User: How does this minibinder sit on its target, the UPF0102 protein BFP76_01445 from Amylibacter?

Target sequence: MNASQNYHAGQIAEEIVAQKYVAAGFDVISKRYRRREGEIDLVLGHKDKLYFVEVKKSSSFDKAAERINLHQISRIKNAAMRFLVDTGRKLETEMRFDAALVNGVGQVKVIANAF

Starting design: NPEKIRKLLNILLDIYIFYNNLKKSEAEAAAGEDGDPDVPGSTPEANKRFREALRKQLPILTRRFFRVLAQ

Predicted complex (target, then binder):
Amino acid sequence: MNASQNYHAGQIAEEIVAQKYVAAGFDVISKRYRRREGEIDLVLGHKDKLYFVEVKKSSSFDKAAERINLHQISRIKNAAMRFLVDTGRKLETEMRFDAALVNGVGQVKVIANAF
Amino acid sequence: NPEKIRKLLNILLDIYIFYNNLKKSEAEAAAGEDGDPDVPGSTPEANKRFREALRKQLPILTRRFFRVLAQ
Repeated sequence: MNASQNYHAGQIAEEIVAQKYVAAGFDVISKRYRRREGEIDLVLGHKDKLYFVEVKKSSSFDKAAERINLHQISRIKNAAMRFLVDTGRKLETEMRFDAALVNGVGQVKVIANAF
Repeated sequence: NPEKIRKLLNILLDIYIFYNNLKKSEAEAAAGEDGDPDVPGSTPEANKRFREALRKQLPILTRRFFRVLAQ
């Protein structure tokens, strides 16, 4: 699978996950937020709380979960902090960090408070 | 209490992550490397505001740690 195919597969997985959250009443605030400090696949809002979601796609949920590591957690946490600052939100804003696992058939498993 | 311990460890991880990022950002500013035109939102002014926010957040997390510890 070439780099273009990987990019599009990741984009599809992120959209599937975003739609799952929207169906549950969440608002999509940002997609693929990138700063010097790191990146976040999805930023969602619900009842004044922010949800930062890392989307991991693989052939199975177990393989997708193995792709979560401390380096990525660090980049997500730093990017979330930058998001608060850059959007003028208070530093005390409630934040939740989720992992959304997508398997080979497009099913989604959300691990709330994953990190 | 395992849930209390997990909460405390998560706060410590956040402190570690934000402290390291602050130190890295300060070093970049001191080296004249504060800002990257190829990175959205990376200007010296925005990066300075971010460093100021990190400096404010670290004491907040430290107070939260001890508040949870005391519960």

Model: Nothing here is measured in a lab; structures and outcomes alike are computed. Two binder helices meet a helix of the target. From the first, I17 and F18 lie against it, D14 forms a salt bridge with target K77, and N21 hydrogen-bonds to target N78. From the second, F50 rests on target E37, M81, R82 and V85. The binder's connecting loop runs past target R35 and R36. Each variant is compared with the parent, the best design so far.

User: Binder L54, in the second helix, grazes target M81. What happens to binding with L54R?

Model: It probably deteriorates sharply, and no reliable pose emerges. A long, charged side chain may fit badly beside that greasy methionine.

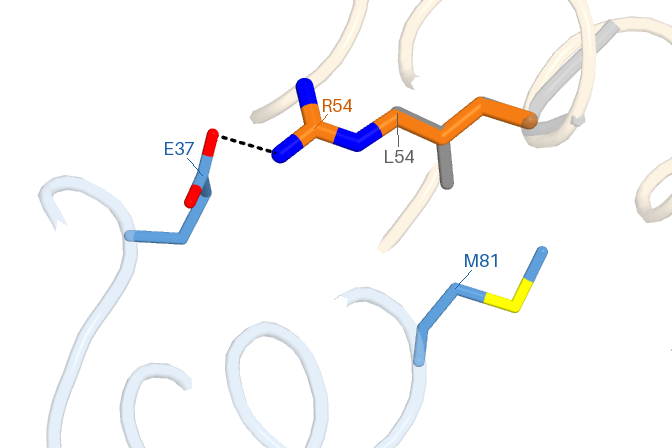
L54R near target E37 and M81, with the old side chain gray, the new one orange and target residues blue. Only one of the repeated predictions is pictured each time, with dashes for its possible hydrogen bonds; the text goes by what most predictions agree on, which may be fewer bonds.

User: S42, in the loop, brushes target R36 and R82. Is S42V expected to increase affinity?

Model: No; a large decrease is expected. Valine only skims target R35, while binder V39 loses target R36 and binder G41 loses its backbone hydrogen bond to target R82. The branched side chain may distort the loop.

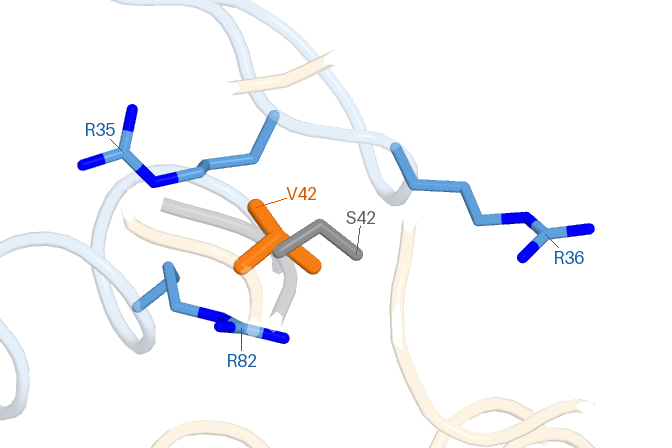
S42V with target R35, R36 and R82.

User: F18 lies against target K77, N78 and M81. What is your best estimate for F18Y?

Model: It preserves binding, by this estimate. Tyrosine keeps target K77 and M81, loses N78, and hydrogen-bonds to the K77 backbone, apparently an even trade. The parent stays.

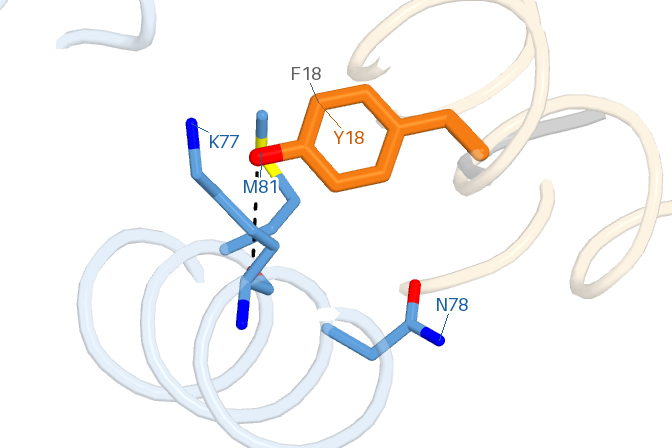
F18Y with target K77, N78 and M81.

User: A53, in the second helix, touches target L91. Might A53W bind more poorly?

Model: Yes, much poorer binding is expected, with no dependable pose. There is probably too little room for tryptophan.

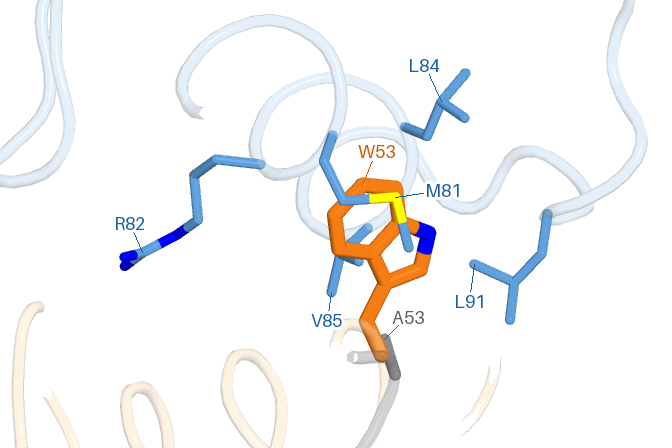
A53W laid onto the parent's pose, with target M81, R82, L84, V85 and L91.

User: Back to F18, on target K77, N78 and M81. Is F18H a gain, a loss or neutral?

Model: A predicted loss. Histidine retains only target M81, suggesting that a smaller, more polar ring covers this surface less well.

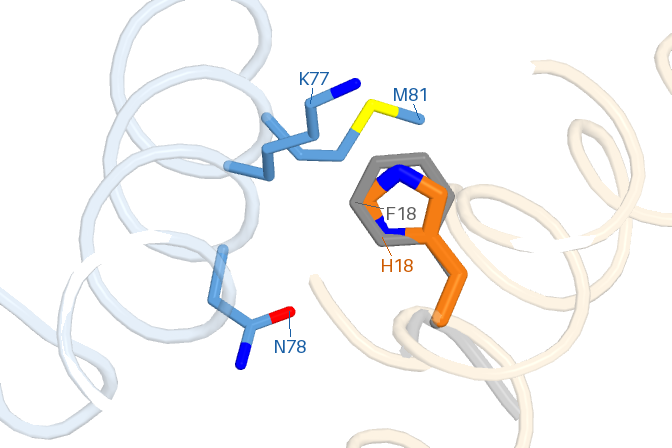
F18H with target K77, N78 and M81.

User: S42 brushes target R36 and R82, F50 rests on target E37, M81, R82 and V85, and Q57 touches target M81. Does combining S42M, F50I and Q57E weaken binding?

Model: Yes, severely in the prediction, which settles on no clear pose. Losing the broad ring of F50 is a plausible cause, but the three swaps cannot be separated.

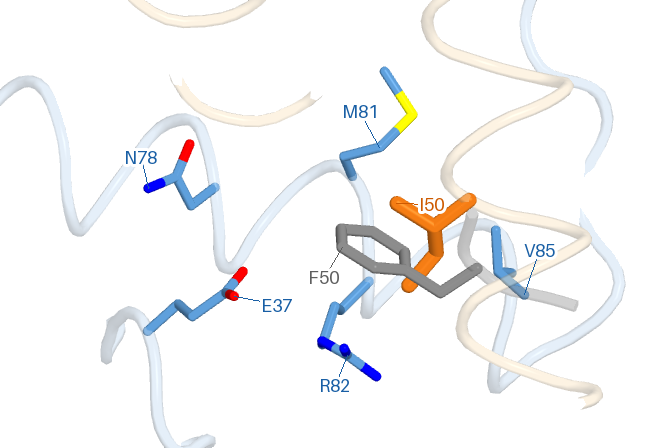
F50I with target E37, N78, M81, R82 and V85.

User: N21 hydrogen-bonds to target N78, E33 makes a backbone hydrogen bond with target R36, and R49 grazes target V85. What happens with N21H, E33W and R49L?

Model: Binding probably stays level, but in a different pose. H21 meets target L70 and I73, W33 meets target A112 and N113, and L49 meets target F61. That says little about the original site, and the parent stays.

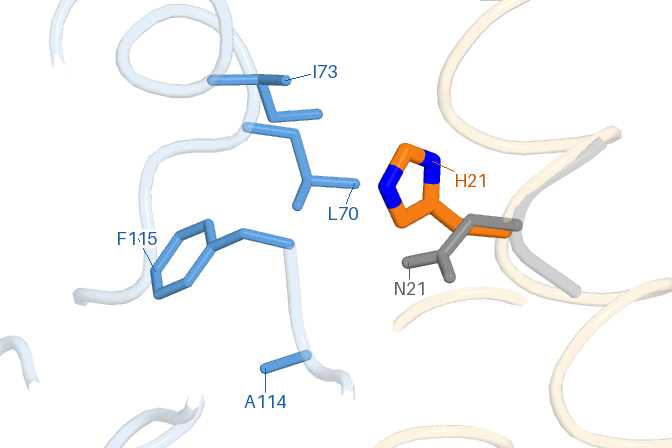
N21H with the old binder laid onto the new pose, showing target L70, I73, A114 and F115.

User: The loop's D34 only skims target R36. Is D34K expected to increase affinity?

Model: No; little change is expected, so it is not kept. Lysine makes no lasting target contact, and the aspartate seems to contribute little in this parent.

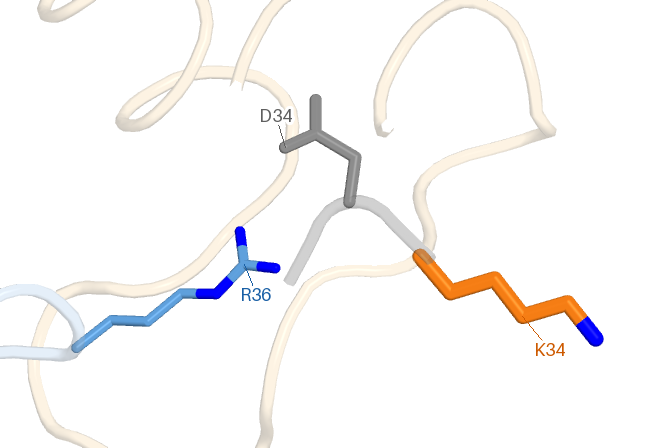
D34K with target R36.

User: G41, also in the loop, hydrogen-bonds to target R82 through its backbone. Does G41K strengthen, weaken or preserve binding?

Model: It strengthens it, by this estimate, and becomes the parent. Lysine keeps that bond and lies along target R35, while binder D34 gains a salt bridge to target R36. The added packing and a possibly steadier loop may outweigh having two positive charges close together.

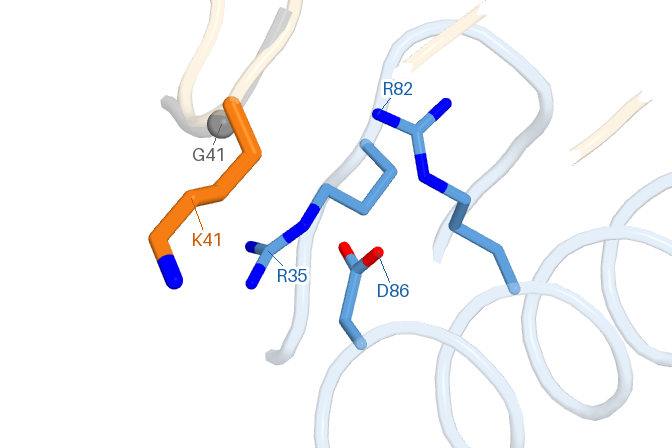
G41K with target R35, R82 and D86.

User: F18 and F50 flank target M81, which L54 grazes. Might a variant with F18W, F50W and L54I bind more poorly?

Model: Yes, far poorer binding is expected. W50 keeps the same partners, but W18 loses target N78, I54 has no steady contact, and binder E28 stops packing on target R36. The larger rings may crowd the interface, though no swap is isolated.

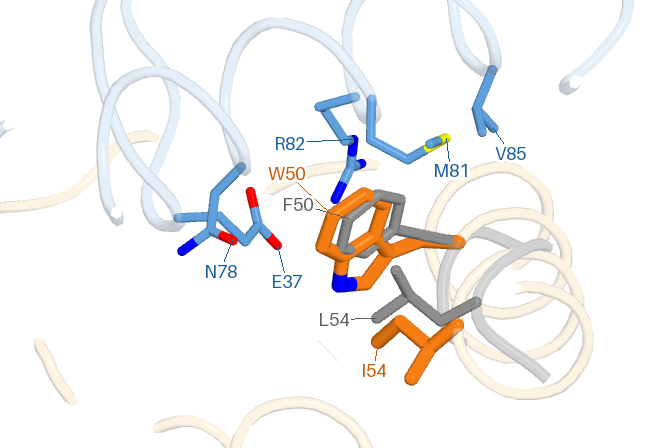
F50W and L54I with target E37, N78, M81, R82 and V85.

User: How would you label F18L, which replaces the ring lying on target K77, N78 and M81?

Model: As a predicted loss. Leucine makes no steady contact, and binder V39 and K41 lose their hold on target R35, R36 and R82. Binder L54 packs closer on target M81, and binder K24 nears the like-charged target R75. Hydrophobicity alone seems insufficient at position 18.

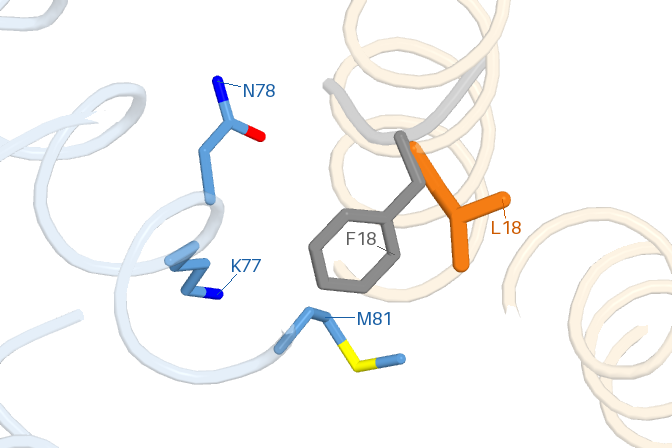
F18L with target K77, N78 and M81.

User: D14 pairs with target K77, P40 brushes target R34 and R35, and F50 covers target E37, M81, R82 and V85. Do D14S, P40E and F50M together weaken binding?

Model: Yes, greatly, as modelled, and no convincing pose remains. A salt bridge, a rigid proline and an aromatic ring go at once, and any could matter.

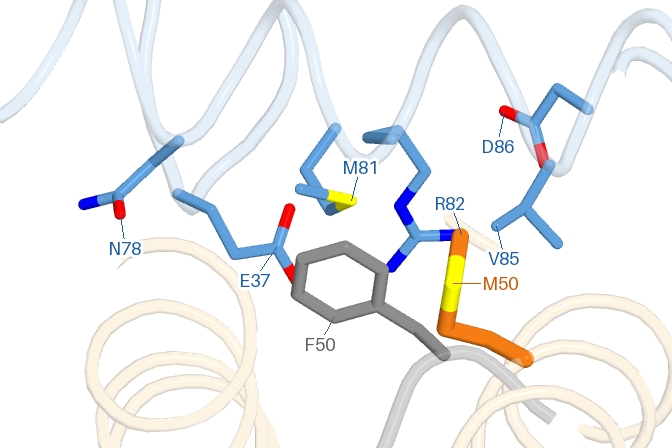
F50M with target E37, N78, M81, R82, V85 and D86.

User: F18 lies on target K77, N78 and M81, and R49 grazes target V85. Q57 touches target M81 and hydrogen-bonds to the backbone of target L91. What happens with F18D, R49L and Q57W?

Model: Binding probably deteriorates sharply, leaving the pose uncertain. Aspartate in place of the ring would fit the earlier losses at position 18, but the other swaps may contribute.

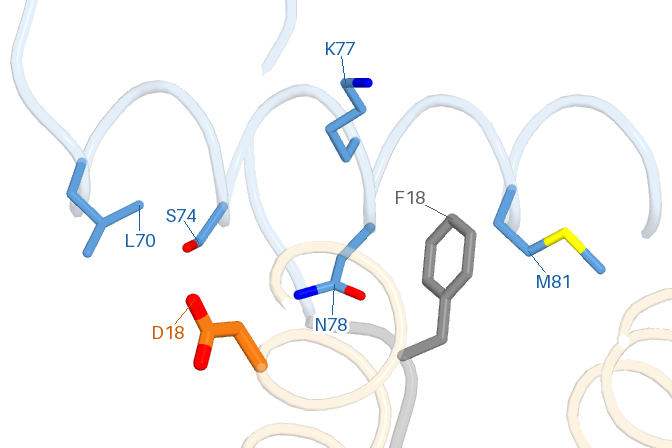
F18D laid onto the parent's pose, with target L70, S74, K77, N78 and M81.

User: D14 pairs with target K77, while A46 and I60 in the second helix just reach target R82 and E92, respectively. Are D14E, A46E and I60Y expected to increase affinity?

Model: No; a large decrease is expected. The pose shifts and none of the new residues holds a target contact. Keeping a negative charge at position 14 does not save the salt bridge in this combination.

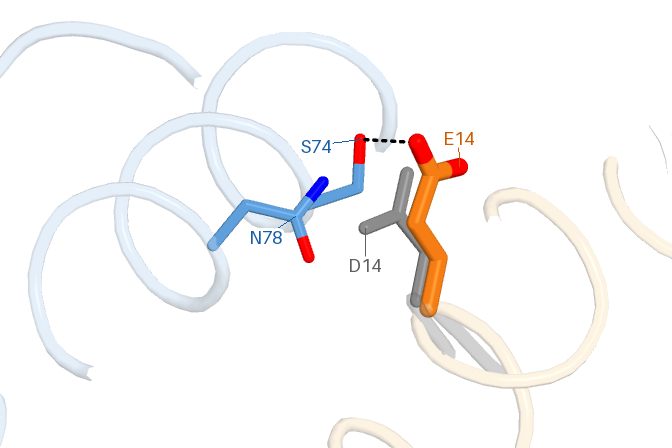
D14E with the old binder laid onto the new pose, showing target S74 and N78.

User: K41 lies along target R35 and bonds to target R82 through its backbone. What is your estimate for K41V?

Model: Predicted binding weakens. Valine keeps both contacts and removes the like charge, yet binder F18 loses target N78, and binder E28 and E33 lose contacts with target R36. Lysine may favor a better loop shape than the branched valine does.

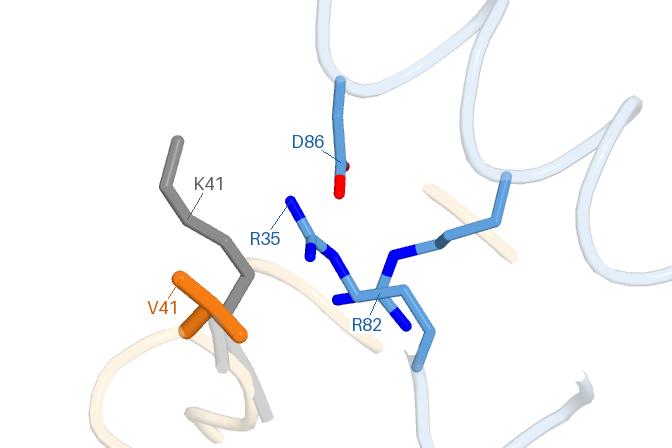
K41V with target R35, R82 and D86.

User: I17 sits against target S74 and K77. Might I17Q bind more poorly?

Model: Yes, much poorer binding is expected. Glutamine keeps only target S74, and binder E33, D34 and V39 all lose contacts with target R36. Isoleucine's nonpolar surface probably suits the hydrocarbon stem of target K77 and helps seat the whole binder.

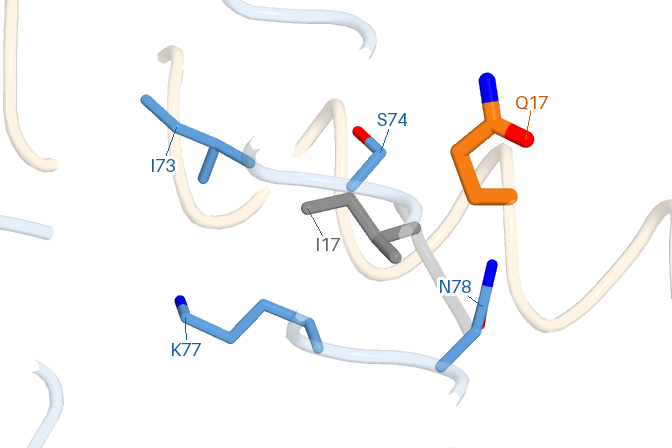
I17Q with target I73, S74, K77 and N78.

User: Besides I17 on target S74 and K77, V39 lies on target R35 and R36, and P40 brushes target R34 and R35. Are I17E, V39L and P40A a gain, a loss or neutral?

Model: A large predicted loss. E17 hydrogen-bonds to target H71 instead, L39 keeps both arginines, and A40 makes no steady contact. Binder N21 loosens from target N78, and binder E28 and E33 from target R36. This echoes I17Q, although the loop swaps may share the blame.

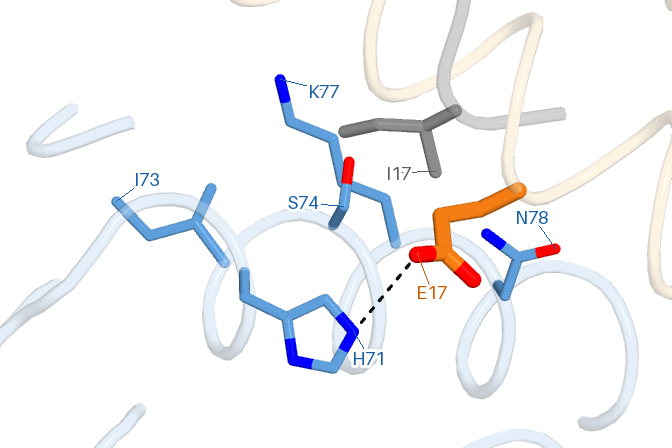
I17E with target H71, I73, S74, K77 and N78.

User: E28, in the first helix, packs and forms a salt bridge with target R36, to which E33 makes a backbone hydrogen bond. Q57 touches target M81 and bonds to the target L91 backbone. Do E28L, E33K and Q57M weaken binding?

Model: No, they are predicted to strengthen it, and this variant becomes the parent. L28 still lies against target R36, K33 only skims it, and binder S25 gains a hydrogen bond to it. M57 nestles against target M81 and L91. Nonpolar packing may repay the lost polar bonds, but no single swap can take the credit.

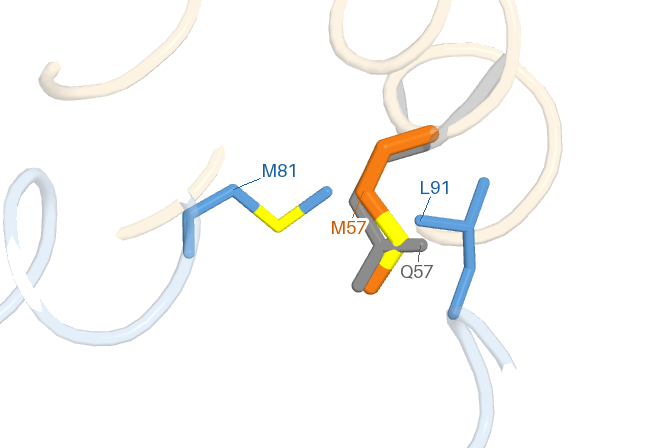
Q57M with target M81 and L91.

User: Around target R36, D34 forms a salt bridge, S42 makes slight contact, and R51 brings a like charge close. What happens with D34E, S42Q and R51K?

Model: Binding probably deteriorates. E34 loses the bridge, Q42 only brushes target R35, R36, E37 and R82, and K51 has no steady contact. Binder D14 and L54 gain some packing, but S25 and V39 lose target R36, and F50 loses target V85. A disturbed fit around R36 may explain it.

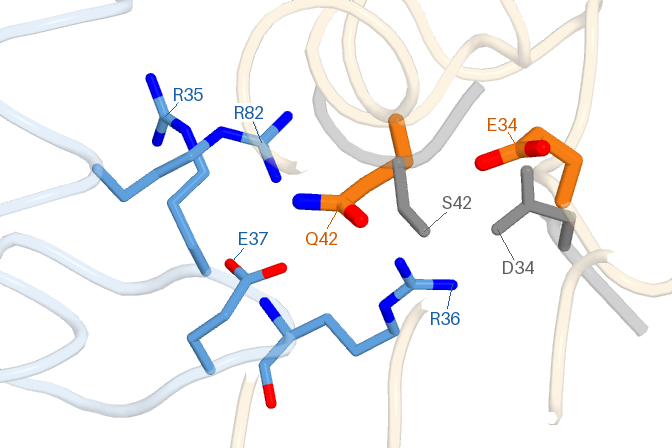
S42Q and D34E with target R35, R36, E37 and R82.

User: Which design comes out best overall?

Model: The one carrying G41K, E28L, E33K and Q57M. It has a confidently modelled interface and is predicted to bind far better than the start.

Final design: NPEKIRKLLNILLDIYIFYNNLKKSEALAAAGKDGDPDVPKSTPEANKRFREALRKMLPILTRRFFRVLAQ

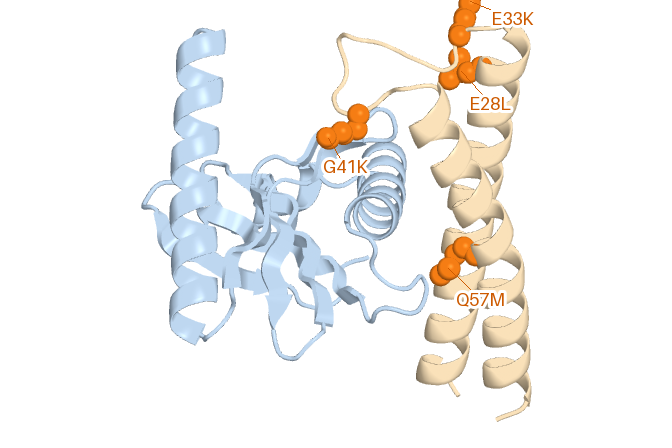
The final complex, with the target pale blue, the binder pale orange and side chains that differ from the start as orange spheres.

User: What does this target want from a binder?

Model: The predictions favor nonpolar cover along the target helix bearing S74, K77, N78, M81 and V85. On the binder, that means isoleucine at 17, phenylalanine or tyrosine at 18, and a small residue at 53. F50 and the polar contacts of D14 and N21 look worth keeping, though they change only in combinations. Methionine at 57 suits target M81 and L91, with the same caveat.

The target's arginines seem to want a well-placed loop with close packing. Binder V39 and K41 lie along R35, the K41 backbone and binder N47 bond to R82, and binder S25, L28 and D34 surround R36. Charge alone is a poor guide here, since the favored design adds two lysines and drops two glutamates.

The predictions argue against glutamine at 17, histidine or leucine at 18, valine at 41 or 42, tryptophan at 53 and arginine at 54.